The target is MmyB-like transcription regulator ligand binding domain-containing protein.

Target sequence: MLRREPMLSSRVLVWQEMQGLSDEEVLTVIPSYHPIWRDADPEVIVFANTSAAHGNFRAWARITVLADHALRESGRATVDRQVLGWVFSRLGGEP

Starting nanobody, numbered sequentially along the chain: EVQLLESGGGLVQPGGSLRLSCAASGFTFKYYYMSWVRQAPGKGPEWVSGINFHGGEAYYADSVQGRFTISRDNSKNTLYLQMNSLRAEDTAVYYCARNNGLRIVRDARGDGLYSRGQGTLVTVSS

Predicted complex (target, then binder):
């Protein structure tokens, strides 16, 4: 039986989690995950992925919490490079 | 620098068709939603159509739904608008516009919401 796809599907899921989301995948997934990203320049999202999150969704969730907080505290409308700079400084203190 | 160059405008009779093209450069075209915006003589700009970054979802103003088709070719960095069943009220300068976020914004007046080209004139007249 060629229904070994469940094991291949599990292996594919593990490979995706280990390799993380690609830049194109983050542009689809991340704005759907949280609306603070929908008005951000796509290049800012890609930069956050290549510089910090590396496709890891747990990392993206943490980045999102910090960015959302920064927007609320600053009154800024969208996540930009300046907001990310603050977020990145906060990431350095948390394993 | 964002560069958008529209072409394909011209004079056409009512009921006719035109296909507009937009050559994009200076940015990573496949990351951005794209739109067509038009401005009729003496009127404000009007959002016409938009398309998501991979081309899988297309959006239209009610005034053009069913007559216009937006498409893109990410391998050629080109946006298209097929305009069929043209009417006199479609007469306008048509602008290719890059959406600056990951969604369609139907407010064509927003200065920071789009980057747009010089436009191409479409005249629908007998």
């Amino acid at each position: 039986m060629l229904r070994r796809e469940p094991m291949l599907s599990s292996r594919v899921l593990v490979w995706q989690e280990m390799q993380g989301l690609s830049d194109e995948e983050v542009l689809t997934v991340i704005p759907s995950y949280h609306p603070i990203w929908r008005d951000a320049d796509p290049e800012v999202i890609v930069f956050a992925n290549t510089s910090a999150a590396h496709g890891n969704f747990r990392a993206w969730a943490r980045i999102t919490v910090l960015a959302d907080h920064a927007l609320r505290e600053s009154g800024r409308a969208t996540v930009d490079r300046q907001v990310l700079g603050w977020v990145f400084s906060r990431l350095g203190g948390e394993p | 620098e964002v560069q958008l160059l529209e072409s394909g405008g011209g004079l056409v009779q009512p009921g006719g068709s035109l296909r507009l093209s937009c050559a994009a450069s200076g940015f990573t075209f496949k990351y951005y939603y794209m739109s067509w915006v038009r401005q009729a003589p003496g009127k404000g700009p009007e959002w016409v159509s938009g398309i998501n970054f991979h081309g899988g979802e297309a959006y239209y103003a009610d005034s053009v739904q069913g007559r216009f088709t937006i498409s893109r070719d990410n391998s050629k960095n080109t946006l298209y608008l097929q305009m069929n069943s043209l009417r006199a009220e479609d007469t306008a300068v048509y602008y290719c516009a890059r959406n600056n976020g990951l969604r369609i914004v139907r407010d064509a007046r927003g200065d920071g919401l789009y980057s747009r080209g010089q436009g191409t004139l479409v005249t629908v007249s007998s």

All structures and binding effects here are computed, not measured, and may be mistaken.

The first variant puts isoleucine in place of Tyr32 in CDR1 and lysine in place of Arg98 in CDR3. Tyr32 hydrogen-bonds to target Asp41 and rests against Asp41, Pro42 and Glu43, while Arg98 has no steady contact. Prediction places the pair far below the starting design, which remains the template. No reliable pose emerges, possibly because isoleucine lacks tyrosine's ring and hydroxyl.

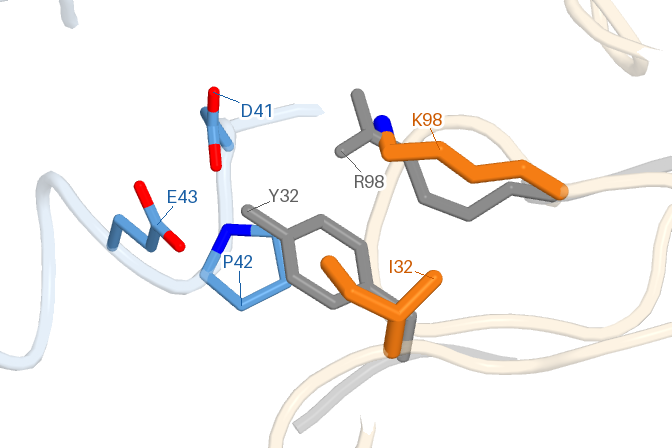
Isoleucine in place of Tyr32 and lysine in place of Arg98, with old side chains gray, new ones orange, and target Asp41, Pro42 and Glu43 blue. Here and below, any dashes link polar atoms that lie close in one sampled model; the discussion ignores those that don't recur across predictions.

In CDR3, alanine goes in place of Leu102 and glycine in place of the noncontacting Ala108. Leu102 touches target Leu27, Pro31 and Pro42, and shares a backbone hydrogen bond with Arg38. Predicted binding is better, so this becomes the template. Ala102 keeps the Pro31 and Arg38 contacts and adds a backbone bond to target Ala40. A smaller side chain may let the loop settle closer, though Gly108 could contribute.

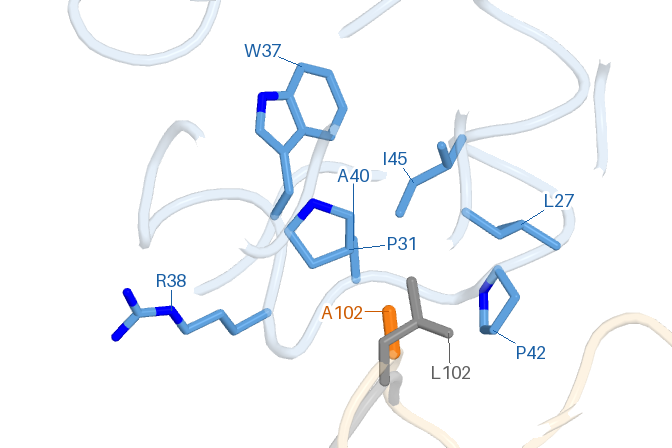
Alanine in place of Leu102, with target Pro31, Arg38 and Ala40.

Next in CDR3 come glycine in place of Arg103 and aspartate in place of Gly112. Arg103 lies against target Arg38 and forms a salt bridge with Asp39; Gly112 has no lasting contact. Think of the pair as a predicted downgrade. Gly103 only grazes Arg38 and Asp112 finds no partner, so the lost bridge may be the cost.

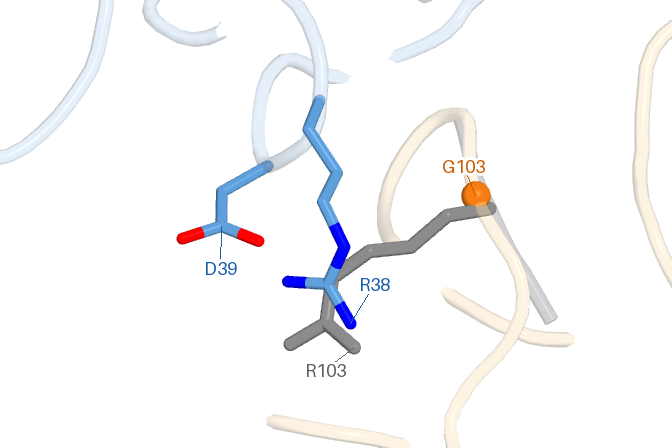
Glycine in place of Arg103, with target Arg38 and Asp39.

Histidine in place of Lys30 in CDR1 accompanies tyrosine in place of Phe53 in CDR2. Lys30 forms a salt bridge with target Glu24, and Phe53 rests on target Leu27 and Thr28. This variant is likely to bind far less avidly than the template. Tyr53 adds hydrogen bonds to target Thr28, but His30 loses Glu24, plausibly because histidine is mostly uncharged. Either mutation could be responsible.

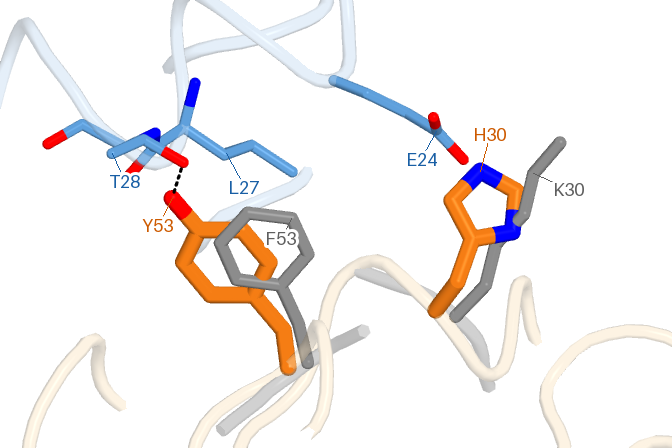
Tyrosine in place of Phe53 and histidine in place of Lys30, with target Glu24, Leu27 and Thr28.

Proline in place of Ile104 and glycine in place of Asp111 change CDR3 residues without steady target contacts. Together, they are predicted to impair binding severely. Pro104 stays clear and Gly111 merely brushes target Asp39, so the contacts don't explain the drop.

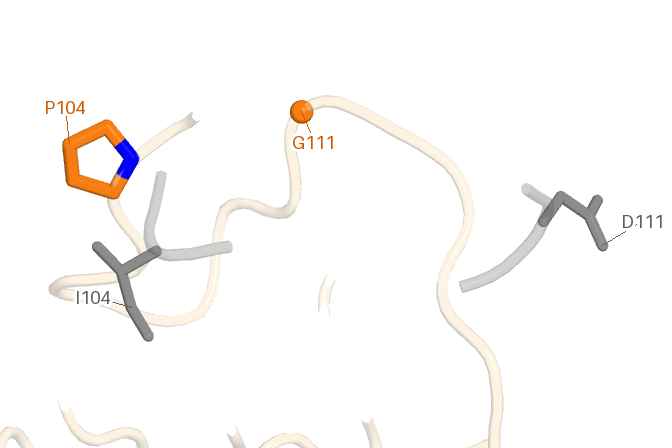
Glycine in place of Asp111 and proline in place of Ile104, with the old binder laid onto the new pose.

Proline in place of Ile104 returns, now with histidine in place of Phe53, the ring against target Leu27 and Thr28. The calculation places this variant above the template, and both mutations carry forward. His53 keeps that packing and hydrogen-bonds to target Thr28 and the Glu24 backbone. A compact, polar ring seems to suit this partly polar patch, although the noncontacting Pro104 may also matter.

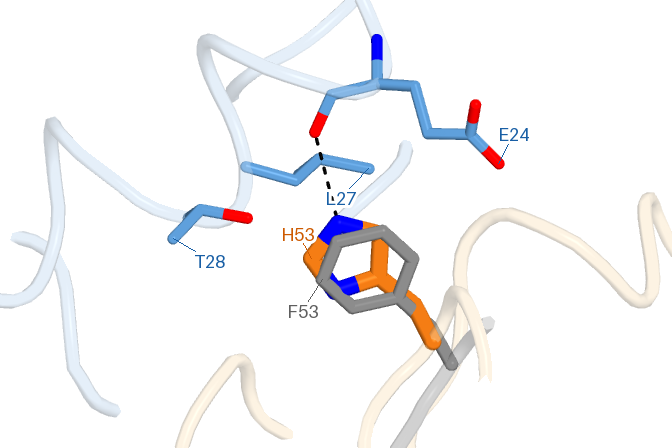
Histidine in place of Phe53, with target Glu24, Leu27 and Thr28.

The next variant has tyrosine in place of Gly101 and lysine in place of Arg103. In CDR3, Gly101 skims target Arg38, Asp39, Ala40 and Pro42, while Arg103 bridges to Asp39. Computed binding is worse than the template's. Tyr101 leans on Asp39 and Lys103 preserves arginine's contacts, leaving no obvious cause, though the loop may need glycine's flexibility.

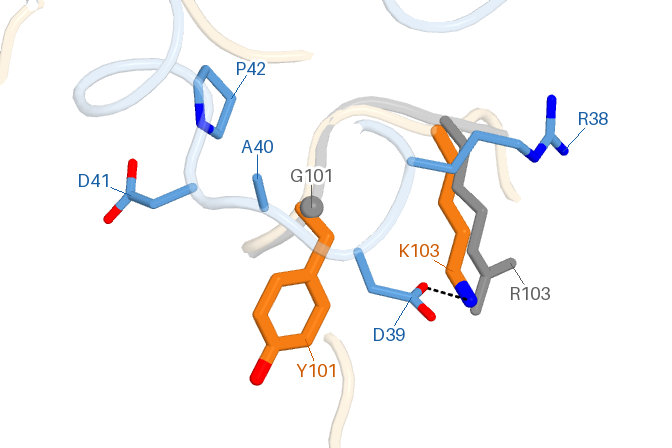
Tyrosine in place of Gly101 and lysine in place of Arg103, with target Arg38 through Pro42.

Glycine in place of Arg103 and aspartate in place of the noncontacting Gly112 are tried on the current template, where Arg103 still meets target Arg38 and Asp39. Consider them roughly neutral for predicted binding; the template stays. Asp112 remains unengaged, but Gly103 now makes a backbone hydrogen bond with Arg38, perhaps offsetting the lost salt bridge.

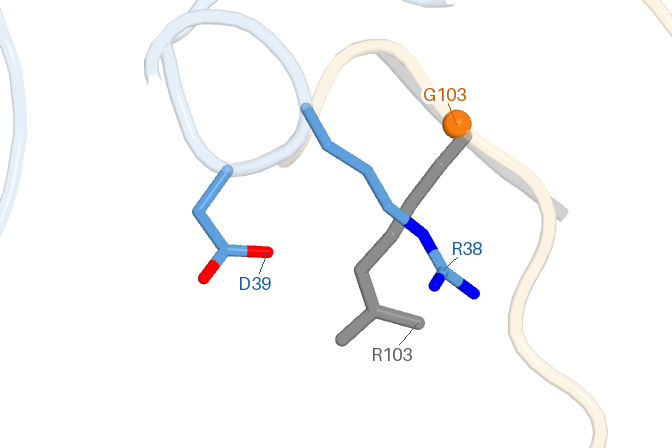
Glycine in place of Arg103, with target Arg38 and Asp39.

Glutamate goes in place of Asn52, a CDR2 residue without steady contacts, and proline in place of Ala102, whose backbone bonds to target Arg38 and Ala40. Expect this variant to bind less avidly than the template. Glu52 finds no partner. Pro102 touches target Pro31, Arg38, Asp39 and Ile45 but loses the backbone bonds, perhaps partly because proline has no amide hydrogen. Binder Arg103 also ends up near the like-charged Arg38.

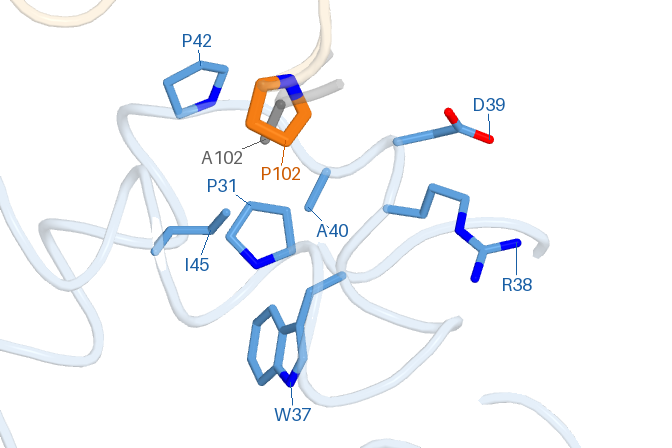
Proline in place of Ala102, with target Pro31, Arg38, Asp39 and Ile45.

In CDR1, glutamine goes in place of Thr28 and valine in place of Tyr31. The binder's Thr28 hydrogen-bonds to target Glu43, and Tyr31 nestles against Leu27, Glu43 and Val46. These mutations greatly impair modelled binding. No trustworthy pose results, but valine may be too short to cover tyrosine's patch.

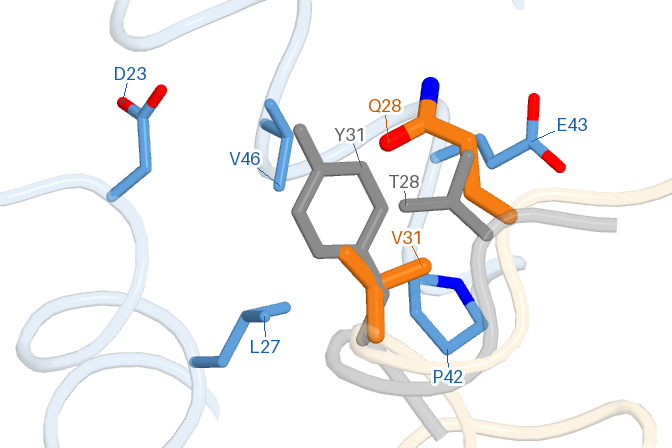
Valine in place of Tyr31 and glutamine in place of binder Thr28, with target Leu27, Glu43 and Val46.

Lysine in place of Glu57 in CDR2 and proline in place of Asp111 alter residues with no stable hold on the target. Prediction puts the variant far below the template. Neither new residue makes steady contact. Both variants that replace Asp111 fare badly, so it may support the shape of CDR3.

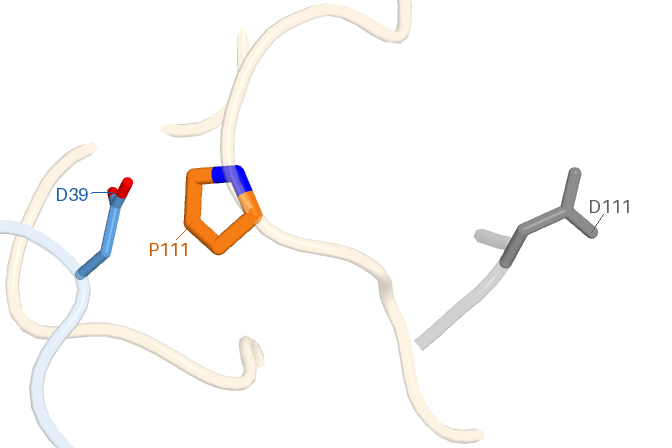
Proline in place of Asp111, with target Asp39 and the old binder laid onto the new pose.

Phenylalanine in place of Tyr31 comes with lysine in place of Arg103. Tyr31 covers target Leu27, Glu43 and Val46, and Arg103 engages Arg38 and Asp39. Predicted binding is far worse than the template's. All those contacts survive, so the cause is unclear; tyrosine's hydroxyl or arginine's broad charged group may matter in subtler ways.

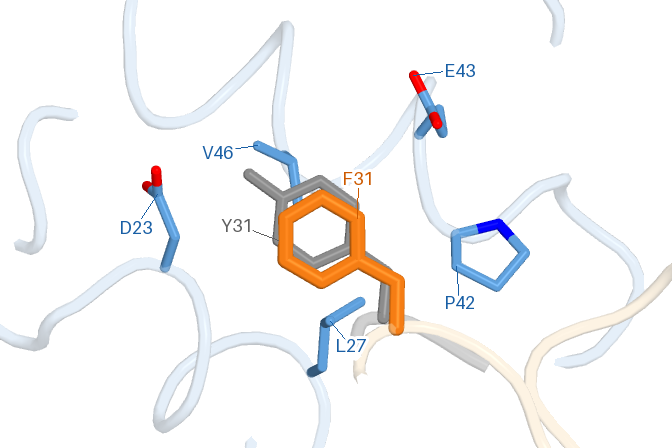
Phenylalanine in place of Tyr31, with target Leu27, Glu43 and Val46.

Glutamine goes in place of His54, which rests on target Glu24 from CDR2, and aspartate in place of the noncontacting Gly112. Think of this as a predicted upgrade, and the new template. Gln54 still rests on Glu24 and Asp112 has no steady partner, so the contacts leave the gain unexplained.

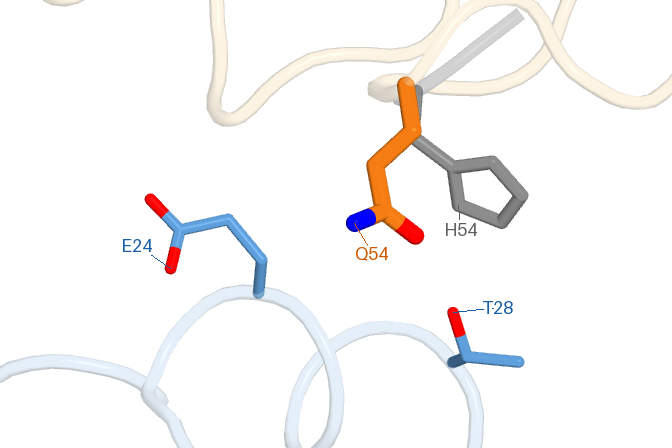
Glutamine in place of His54, with target Glu24 and Thr28.

Next are leucine in place of Tyr31, which lies on target Leu27, Glu43 and Val46, and lysine in place of Gln54, which meets Glu24. The variant is expected to bind far less avidly than the template. Both new residues keep the same neighbours. Leucine may fit less well than a flat ring, though lysine could share the blame.

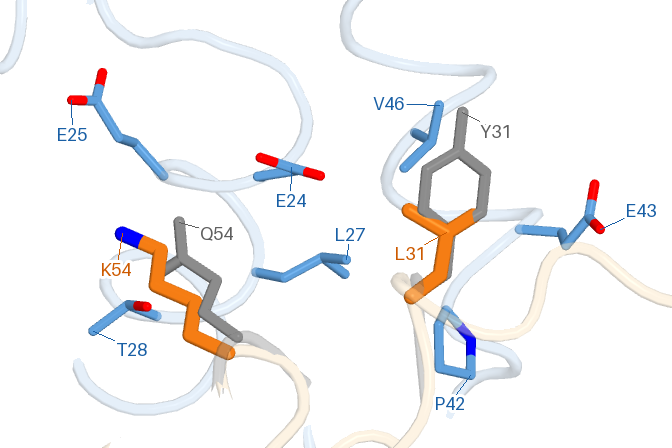
Leucine in place of Tyr31 and lysine in place of Gln54, with target Glu24, Leu27, Glu43 and Val46.

Glutamate in place of Tyr31 is paired with aspartate in place of Gly101. Tyr31 sits against target Glu43, and Gly101 lightly touches the stretch around Asp39. Introduced together, they sharply impair computed binding. There is no dependable pose, but repulsion between the new carboxylates and this acidic surface is plausible.

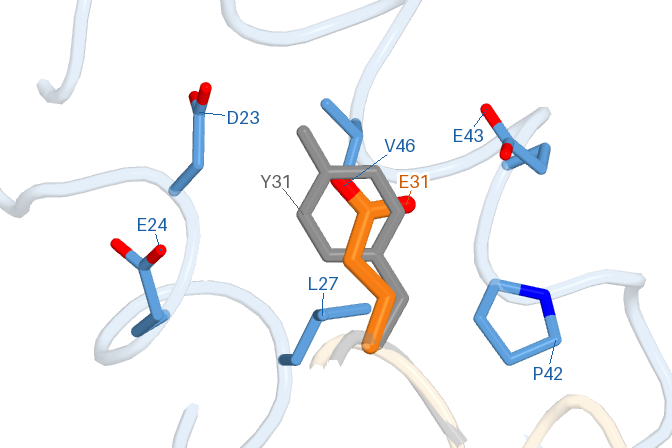
Glutamate in place of Tyr31, laid onto the earlier design's pose, with target Leu27, Glu43 and Val46.

Tyrosine now goes in place of both His53 and Gln54. His53 touches target Leu27 and hydrogen-bonds to target Thr28 and the Glu24 backbone, while Gln54 lies against Glu24. Modelling places the variant far below the template. Tyr53 keeps those bonds and binder Thr28 gains a backbone bond to target Glu43, but Tyr54 leaves Glu24 and only grazes target Thr28. The larger rings may be hard to accommodate.

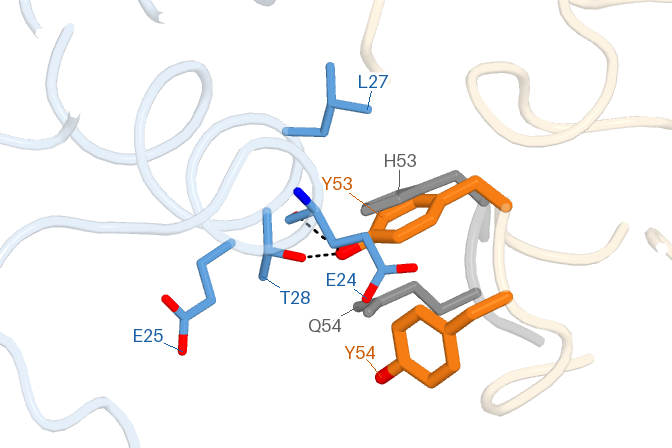
Tyrosine in place of His53 and Gln54, with target Glu24, Leu27 and Thr28.

Tyrosine in place of His53, which meets target Glu24, Leu27 and Thr28, is combined with serine in place of Ala102, which meets Pro31, Arg38 and Ala40. Predicted binding is far worse than the template's. Ser102 retains alanine's partners, whereas Tyr53 loses the Glu24 bond and its packing against target Thr28. Every Tyr53 variant drops steeply, making it the likelier culprit.

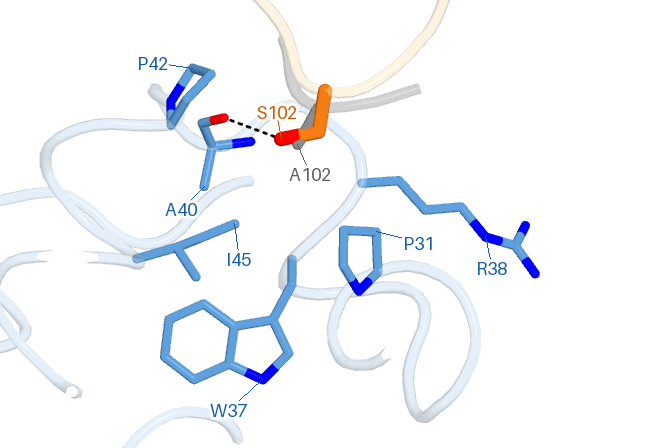
Serine in place of Ala102, with target Pro31, Arg38 and Ala40.

Aspartate goes in place of Gln54, beside target Glu24, and valine in place of Ala102, which bonds to target Arg38 and Ala40. Count this as a predicted downgrade. Asp54 leaves Glu24, perhaps repelled, and just brushes target Thr28. Val102 reproduces the original leucine's contacts and likewise lacks the Ala40 bond, suggesting that bulk holds the backbone away.

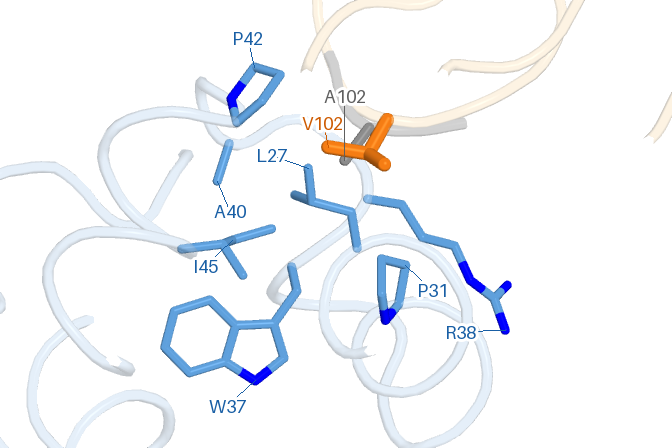
Valine in place of Ala102, with target Leu27, Pro31, Arg38, Ala40 and Pro42.

The best design overall carries His53, Gln54, Ala102, Pro104, Gly108 and Asp112. It is predicted to bind far better than the start, with a confidently modelled interface.

Final sequence: EVQLLESGGGLVQPGGSLRLSCAASGFTFKYYYMSWVRQAPGKGPEWVSGINHQGGEAYYADSVQGRFTISRDNSKNTLYLQMNSLRAEDTAVYYCARNNGARPVRDGRGDDLYSRGQGTLVTVSS

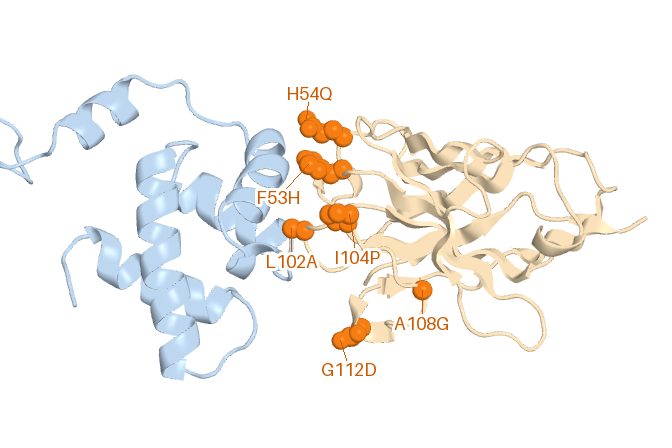
The final complex, with the target pale blue, the binder pale orange and side chains that differ from the start as orange spheres.

What does this target want? Mutations came in pairs, so individual preferences are inferences. In CDR1, the predictions favor Thr28 for hydrogen bonding to target Glu43, a positive Lys30 for target Glu24, Tyr31 over target Leu27 and Val46, and Tyr32 against target Asp41 and Pro42. In CDR2, they favor a compact, hydrogen-bonding ring at 53 and a neutral, polar glutamine at 54. In CDR3, they favor a small alanine at 102, whose backbone reaches target Arg38 and Ala40. Arg103 supplies a salt bridge to target Asp39, though its value seems to depend on context.

The predictions disfavor variants that replace either CDR1 tyrosine, put tyrosine at 53, place bulk or proline at 102, or add acids beside the target's own. They also favor keeping the binder's Gly101 and Asp111, even though these make little or no contact.